Interviewer: What surface does this antibody Fv cover on its target, an ANTAR domain-containing protein from Streptomyces?

The target sequence is: MAEVAELRARNTQLGRALASRPVIDQARGMVMALAPCSSERAWDLLVDVSQRCNLKLRYVAAALVATTKGEVLPDQVQRELGRALRRLHTADRR

The starting design is: VH: EVQLVQSGAEVKKPGASVKVSCKASGYNFTRFGTHWVRQAPGQGLEWIGYIFLYFQLITYRRKFQGRVTMTADTSTSTVYMELSSLRSEDTAVYYCARFEIDSAHFSYWGQGTLVTVSS VL: DVQVTQSPSSLSASVGDRVTITCRSSQSVSKSNGGNSLSWYLHKPGKAPQLLIYEISTRASGVPDRFSGSGSGTDFTLTISSLQPEDFATYYCQQLHSTLITFGQGTKVEIK

Computed backbone of the complex, before any changes:
Amino acid sequence: MAEVAELRARNTQLGRALASRPVIDQARGMVMALAPCSSERAWDLLVDVSQRCNLKLRYVAAALVATTKGEVLPDQVQRELGRALRRLHTADRR
Amino acid sequence: EVQLVQSGAEVKKPGASVKVSCKASGYNFTRFGTHWVRQAPGQGLEWIGYIFLYFQLITYRRKFQGRVTMTADTSTSTVYMELSSLRSEDTAVYYCARFEIDSAHFSYWGQGTLVTVSS
Amino acid sequence: DVQVTQSPSSLSASVGDRVTITCRSSQSVSKSNGGNSLSWYLHKPGKAPQLLIYEISTRASGVPDRFSGSGSGTDFTLTISSLQPEDFATYYCQQLHSTLITFGQGTKVEIK
């Protein structure tokens, strides 16, 4: 209970500090650099990861962008992002 | 200091394979895509593909599909590119480079590896 | 597939000259298509390529002010305002389009 409450509080603060339209746009650009997709499909990928991880879109985007500064993604987010990115590569080959 | 150090020059016969290594130091290489680019004599730069371990991504340009394999050894921070069924037109200097995905450019390059394919 | 065409293929110039190299892509470069993903490199024989400009107009660290990049859509330009002895090299533009990296064919800048 205390650990969950602490994580939720930390998530809210991170979201506020990173809540900006540029961070979501930057994350979409990163997805397009990592997998063959349109900007619209990059958006759909981020929404899908957000839903699968039960995390806010801005948090997922901010976490992805933070990897350029050396930060590590939460394990669940890394797994779901990797899975989604690889699906785009497979679809493109067809 | 970020560095990419490649294996030495190779001379191969047509039909053989070559495996070029690229040892990364000064950064966690699993967190970046490592790309391979070559230049044949008198020609421009040609992109081959990349490997990005953090997301377990491997992509090859279509013309190399089936002949190129990229692998990595995390214990030695080394990426490998193997090109099989060599032809004379594969004679080139092969470079590895670290890709910056947020700005879409190559910030650091290896010194290059000359591969000569001749009978 | 993305095609990237540089012009001219080669040129002769003297120290102090203004040099302009153009790069035309068959695909638009925009933030909605993966950000500002056009870059310029300098390449000398026996050396690795050197980044000059990224994101169309941003100079890389340590690159002199005489180098500038501009352009939008499908047309891009590298300008060297006053050519120096160390600038005689081959120049490449590089585009990213959805994981595909495409280099222009190169522009060789030679001493007159």

Designer: It covers a largely helical surface with adjoining loops. Target M30, A33 and L34 form a hydrophobic patch, with P36 and C37 in the following loop, and T68, L73, L85 and H89 extend the site. Numbering runs sequentially along each chain, and I call the antibody chains heavy and light. All structures and binding effects here are inferred by computation, not observed.

Interviewer: The first round is light T99->M. The threonine rests against target L34, A35 and P36. What happens?

Designer: The edit is predicted to diminish binding sharply. The variant cannot be placed reliably on the target, so there are no contacts to explain the loss. The start remains the working design.

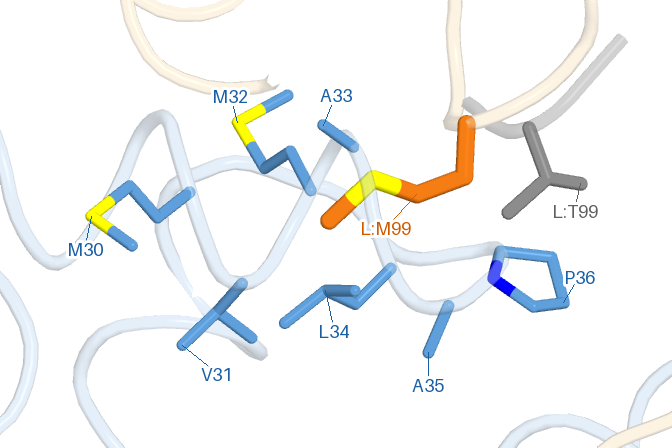
Light T99->M overlaid on the earlier pose, with the old side chain gray, the new one orange and target M30 through P36 blue. The close-ups each come from a single predicted structure, whose polar contacts are dashed; a bond that most other predictions lack is treated as absent in the text.

Interviewer: What about heavy F55->W? The phenylalanine sits among target L34, L73, L81, G82 and L85, with a backbone hydrogen bond to target R86.

Designer: That is expected to reduce affinity greatly, and it is dropped. No dependable binding arrangement emerges. The larger indole ring may not fit this hydrophobic pocket.

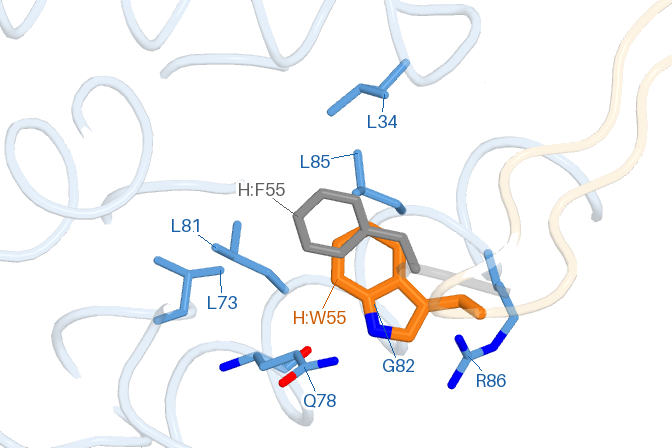
Heavy F55->W overlaid on the earlier pose, among target L34, L73, L81 and L85.

Interviewer: Heavy D102->L changes a CDR-H3 aspartate that touches target T68. How does it fare?

Designer: It is predicted to boost binding greatly, and this variant becomes the working design. Leucine keeps target T68 and adds M30, suggesting that a nonpolar side chain suits the methionine better than a charge does. Elsewhere, light T99 gains a backbone hydrogen bond with target M32, while heavy Y54 trades target Q78 for T67.

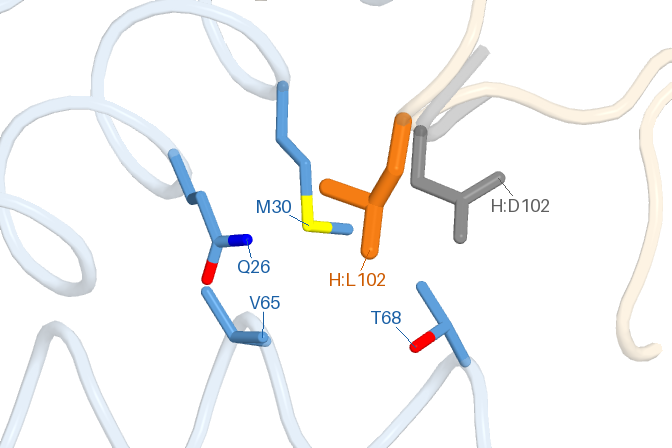
Heavy D102->L with target Q26, M30, V65 and T68.

Interviewer: And light S32->N, where the CDR-L1 serine only grazes target D25?

Designer: Predicted binding is about the same, so serine stays. Asparagine brushes target R28 instead, apparently exchanging one marginal contact for another.

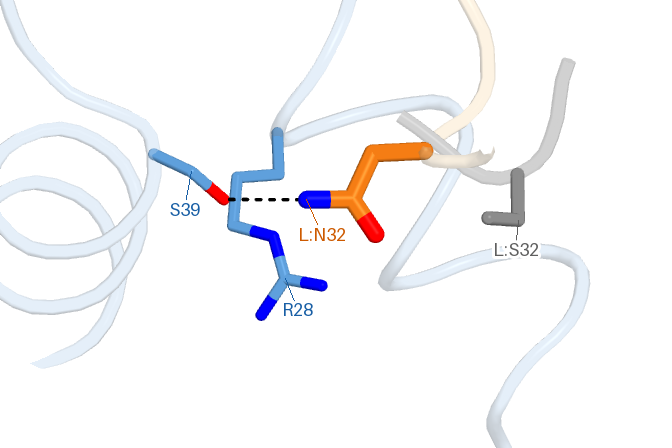
Light S32->N near target R28 and S39.

Interviewer: In CDR-L3, light L96 leans on target A33. What does light L96->W do?

Designer: It is expected to reduce affinity severely, and leucine is retained. The complex cannot be modelled with confidence. Perhaps the close approach to the target helix leaves too little room for tryptophan.

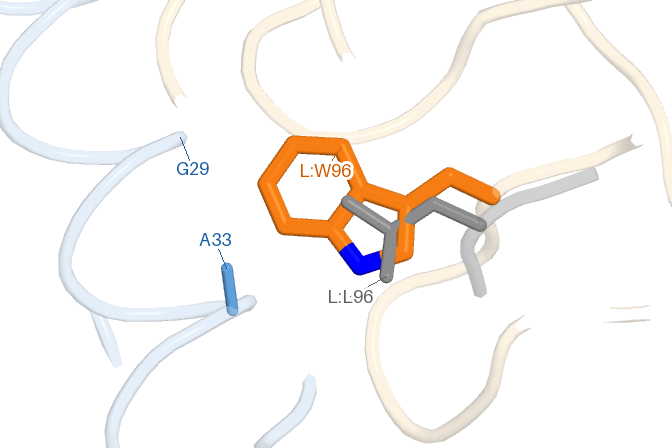
Light L96->W beside target G29 and A33.

Interviewer: Heavy L102->N replaces the leucine lying against target M30 and T68. What follows?

Designer: Binding is predicted to diminish steeply, so the working design keeps leucine. Asparagine holds target T68 but loses M30, and the surrounding contacts revert toward the starting pattern. Since a neutral polar residue also fares poorly, leucine's advantage probably comes from hydrophobic contact, beyond simply removing a charge.

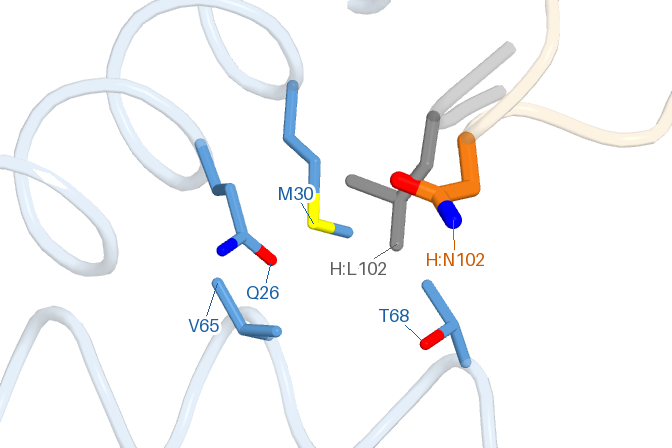
Heavy L102->N with target Q26, M30, V65 and T68.

Interviewer: Heavy Q56, in CDR-H2, hydrogen-bonds to target R86. How about heavy Q56->D?

Designer: Affinity is expected to hold roughly steady, and the edit is not kept. Aspartate could in principle pair with arginine, but it makes no lasting target contact. The glutamine's bond seems to contribute little.

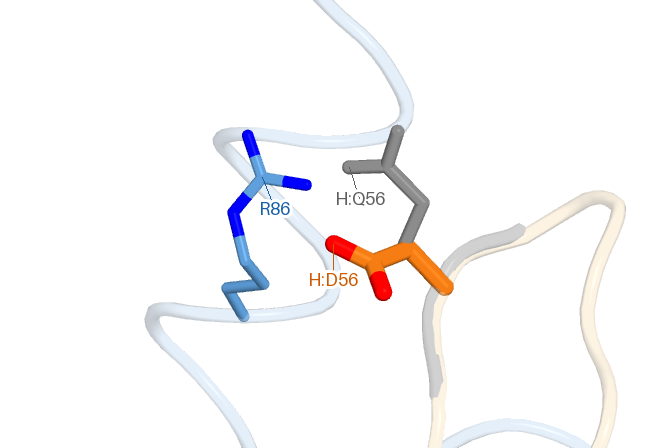
Heavy Q56->D near target R86.

Interviewer: Next is light S98->F. This CDR-L3 serine hydrogen-bonds to the backbone of target C37.

Designer: The edit is predicted to diminish binding greatly, and serine stays. Phenylalanine touches target M32, C37 and S38, but the serine's bond disappears, as does the backbone bond between light T99 and target M32. The added surface apparently cannot compensate for putting a bulky ring at a small polar site.

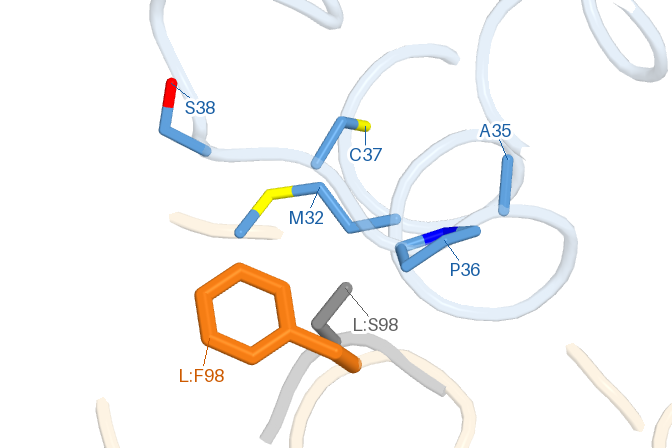
Light S98->F with target M32, P36, C37 and S38.

Interviewer: What comes of heavy I58->T, at a CDR-H2 position with no persistent target contact?

Designer: Little change in affinity is expected, so isoleucine remains. Threonine also stays clear of the target. Nearby contacts shift, and the hydrogen bonds from light S98 and T99 drop out, which cautions against treating either bond as decisive.

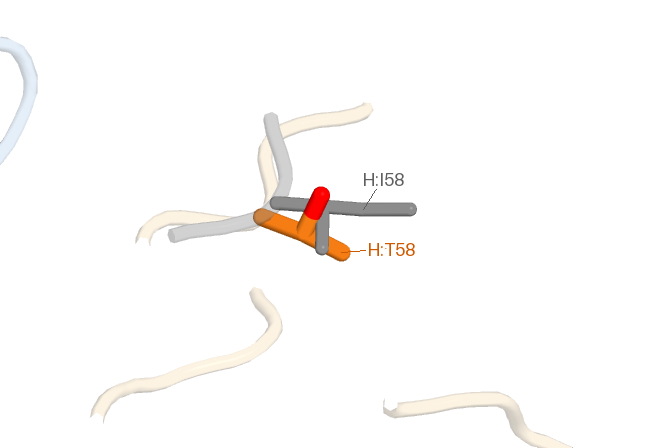
Heavy I58->T, with no target residue near enough to draw.

Interviewer: Heavy Y54 touches target T67 and L73 and hydrogen-bonds to the latter's backbone. What about heavy Y54->P?

Designer: It is expected to reduce affinity drastically and is set aside. There is no trustworthy pose to inspect. Proline removes both ring and hydroxyl and restricts the backbone, any of which could unsettle CDR-H2.

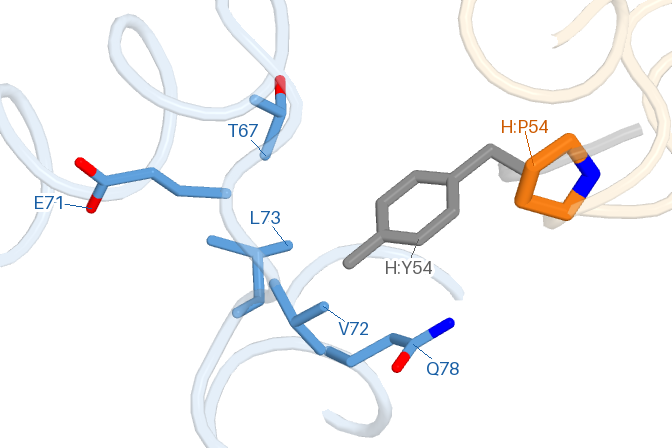
Heavy Y54->P overlaid on the earlier pose, near target T67, L73 and Q78.

Interviewer: Light S98->L also replaces the serine bonded to the backbone of target C37. How does leucine do?

Designer: Binding is predicted to diminish sharply, so serine is kept. Leucine meets target P36 and C37 without that bond, and light T99 loses its bond to target M32. Taken with phenylalanine, this suggests that hydrophobic bulk is poorly tolerated here.

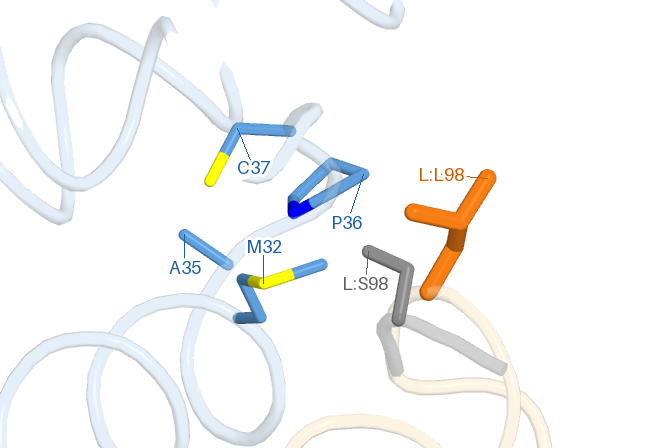
Light S98->L with target M32, A35, P36 and C37.

Interviewer: And light S32->G, removing the side chain that skims target D25?

Designer: Expected affinity is essentially unchanged, as is the working design. Glycine has no stable target contact, and light L96 loses touch with target A33. The serine probably supplies little at this edge.

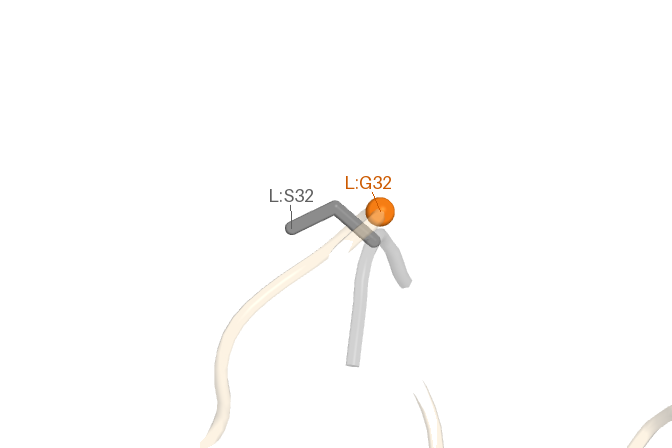
Light S32->G, with no target residue within drawing range.

Interviewer: In CDR-H1, heavy R31 lies against target G70 and hydrogen-bonds to the backbones of G70 and E71. What does heavy R31->H give?

Designer: It gives comparable predicted binding, and arginine stays. Histidine keeps the bond to target E71 and touches T67 and G70. Either side chain seems able to serve this loop.

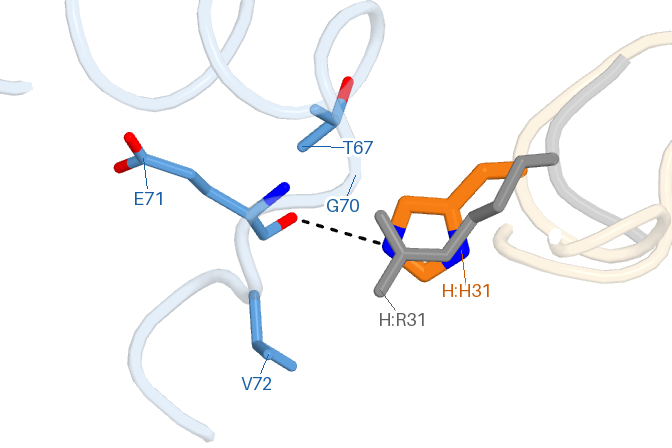
Heavy R31->H beside target T67, G70, E71 and V72.

Interviewer: How about light S32->H, in place of the serine's glancing contact with target D25?

Designer: Binding is predicted to stay level, so the edit is not carried forward. Histidine reaches target G29, and light N33 picks up target Q26. Extra contact on this rim appears to count for little.

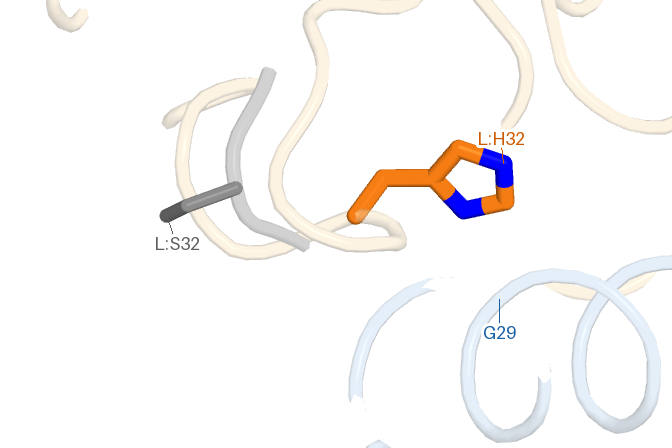
Light S32->H near target G29, with the earlier binder overlaid on the new pose.

Interviewer: Light G34 is in faint contact with target D25 and G29. What happens with light G34->H?

Designer: No appreciable shift in affinity is expected, and glycine remains. Histidine settles against target D25, R28 and G29 and hydrogen-bonds to S39. The cost of ordering the loop or shedding water may offset those gains.

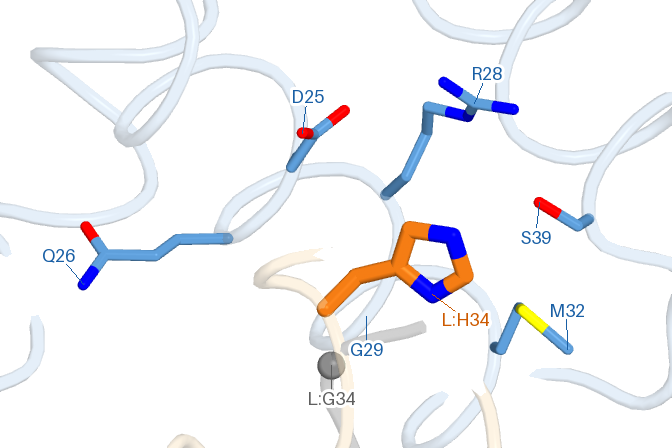
Light G34->H with target D25, R28, G29 and S39.

Interviewer: Light T99->M now comes on the working design. The threonine touches target L34, A35 and P36 and shares a backbone hydrogen bond with M32. What is the result?

Designer: Here it is expected to enhance affinity, and it joins the working design. Methionine preserves those contacts and adds target A33 and H89, plausibly through its longer, flexible side chain. The only difference from the first round's variant is heavy D102->L, so the effect depends on that background. The leucine may steady the complex enough to accommodate methionine.

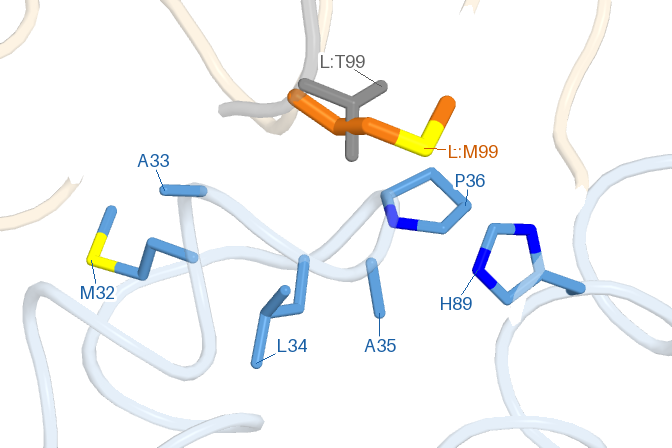
Light T99->M with target M32 through P36 and H89.

Interviewer: What about heavy G33->A? This CDR-H1 glycine makes no sustained contact with the target.

Designer: It is predicted to boost binding and is carried forward. Alanine makes no sustained contact either, but heavy Y50 gains contact with target L34, and heavy F55 with target L73 and G82. Meanwhile heavy R31 lets go of target G70, and light M99 of target A33. The benefit looks indirect, perhaps because the methyl group stiffens the loop or supports its neighbours.

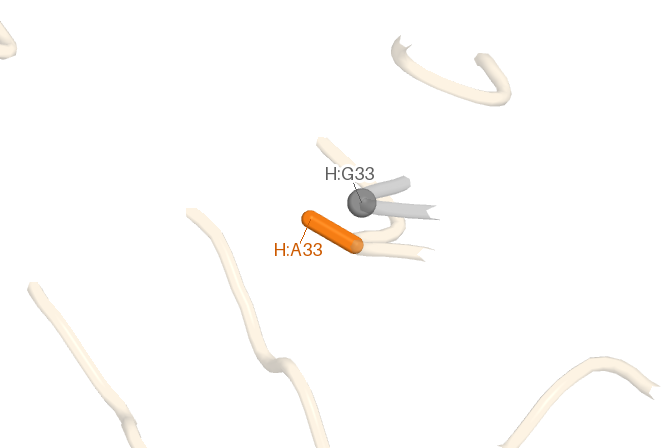
Heavy G33->A, with no target residue close enough to show.

Interviewer: Which design ranks highest overall?

Designer: The one with heavy D102->L + light T99->M + heavy G33->A. Together these edits are expected to enhance affinity greatly over the start, and the interface is modelled with confidence.

Its sequence is: VH: EVQLVQSGAEVKKPGASVKVSCKASGYNFTRFATHWVRQAPGQGLEWIGYIFLYFQLITYRRKFQGRVTMTADTSTSTVYMELSSLRSEDTAVYYCARFEILSAHFSYWGQGTLVTVSS VL: DVQVTQSPSSLSASVGDRVTITCRSSQSVSKSNGGNSLSWYLHKPGKAPQLLIYEISTRASGVPDRFSGSGSGTDFTLTISSLQPEDFATYYCQQLHSMLITFGQGTKVEIK

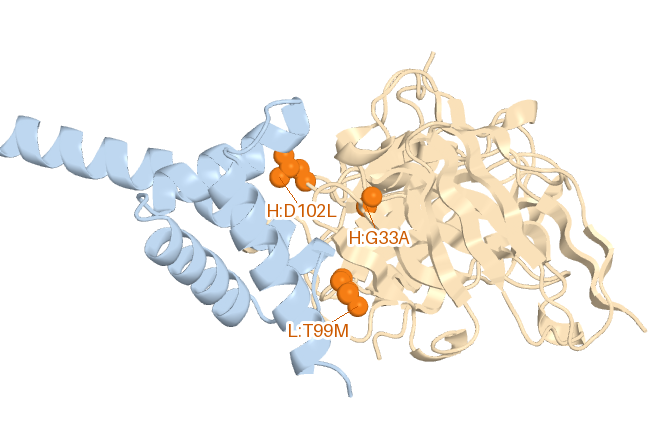
The whole final complex, with the target pale blue, the binder pale orange and side chains that differ from the start as orange spheres.

Interviewer: So what does this target want from a binder?

Designer: The predictions favor hydrophobic cover over target M30, A33 and L34. That means leucine at heavy 102 beside heavy I101, with heavy F52 and light L96 also on the patch. Heavy F55 and L57 carry that cover toward target L85. Methionine is favored at light 99, reaching target H89, provided heavy L102 is present, and alanine is preferred to glycine at heavy 33.

Around this core, they favor side chains that can hydrogen-bond: heavy Y50 and Y54 to the backbones of target L34 and L73, heavy T59 to target H89, arginine or histidine at heavy 31 to target E71, and a small serine at light 98 to target C37.

They disfavor aspartate or asparagine at heavy 102, tryptophan at heavy 55 or light 96, proline at heavy 54, and bulky hydrophobic residues at light 98. The edits at light 32 and 34 and heavy 56 and 58 leave predicted binding much the same, even where they add contacts.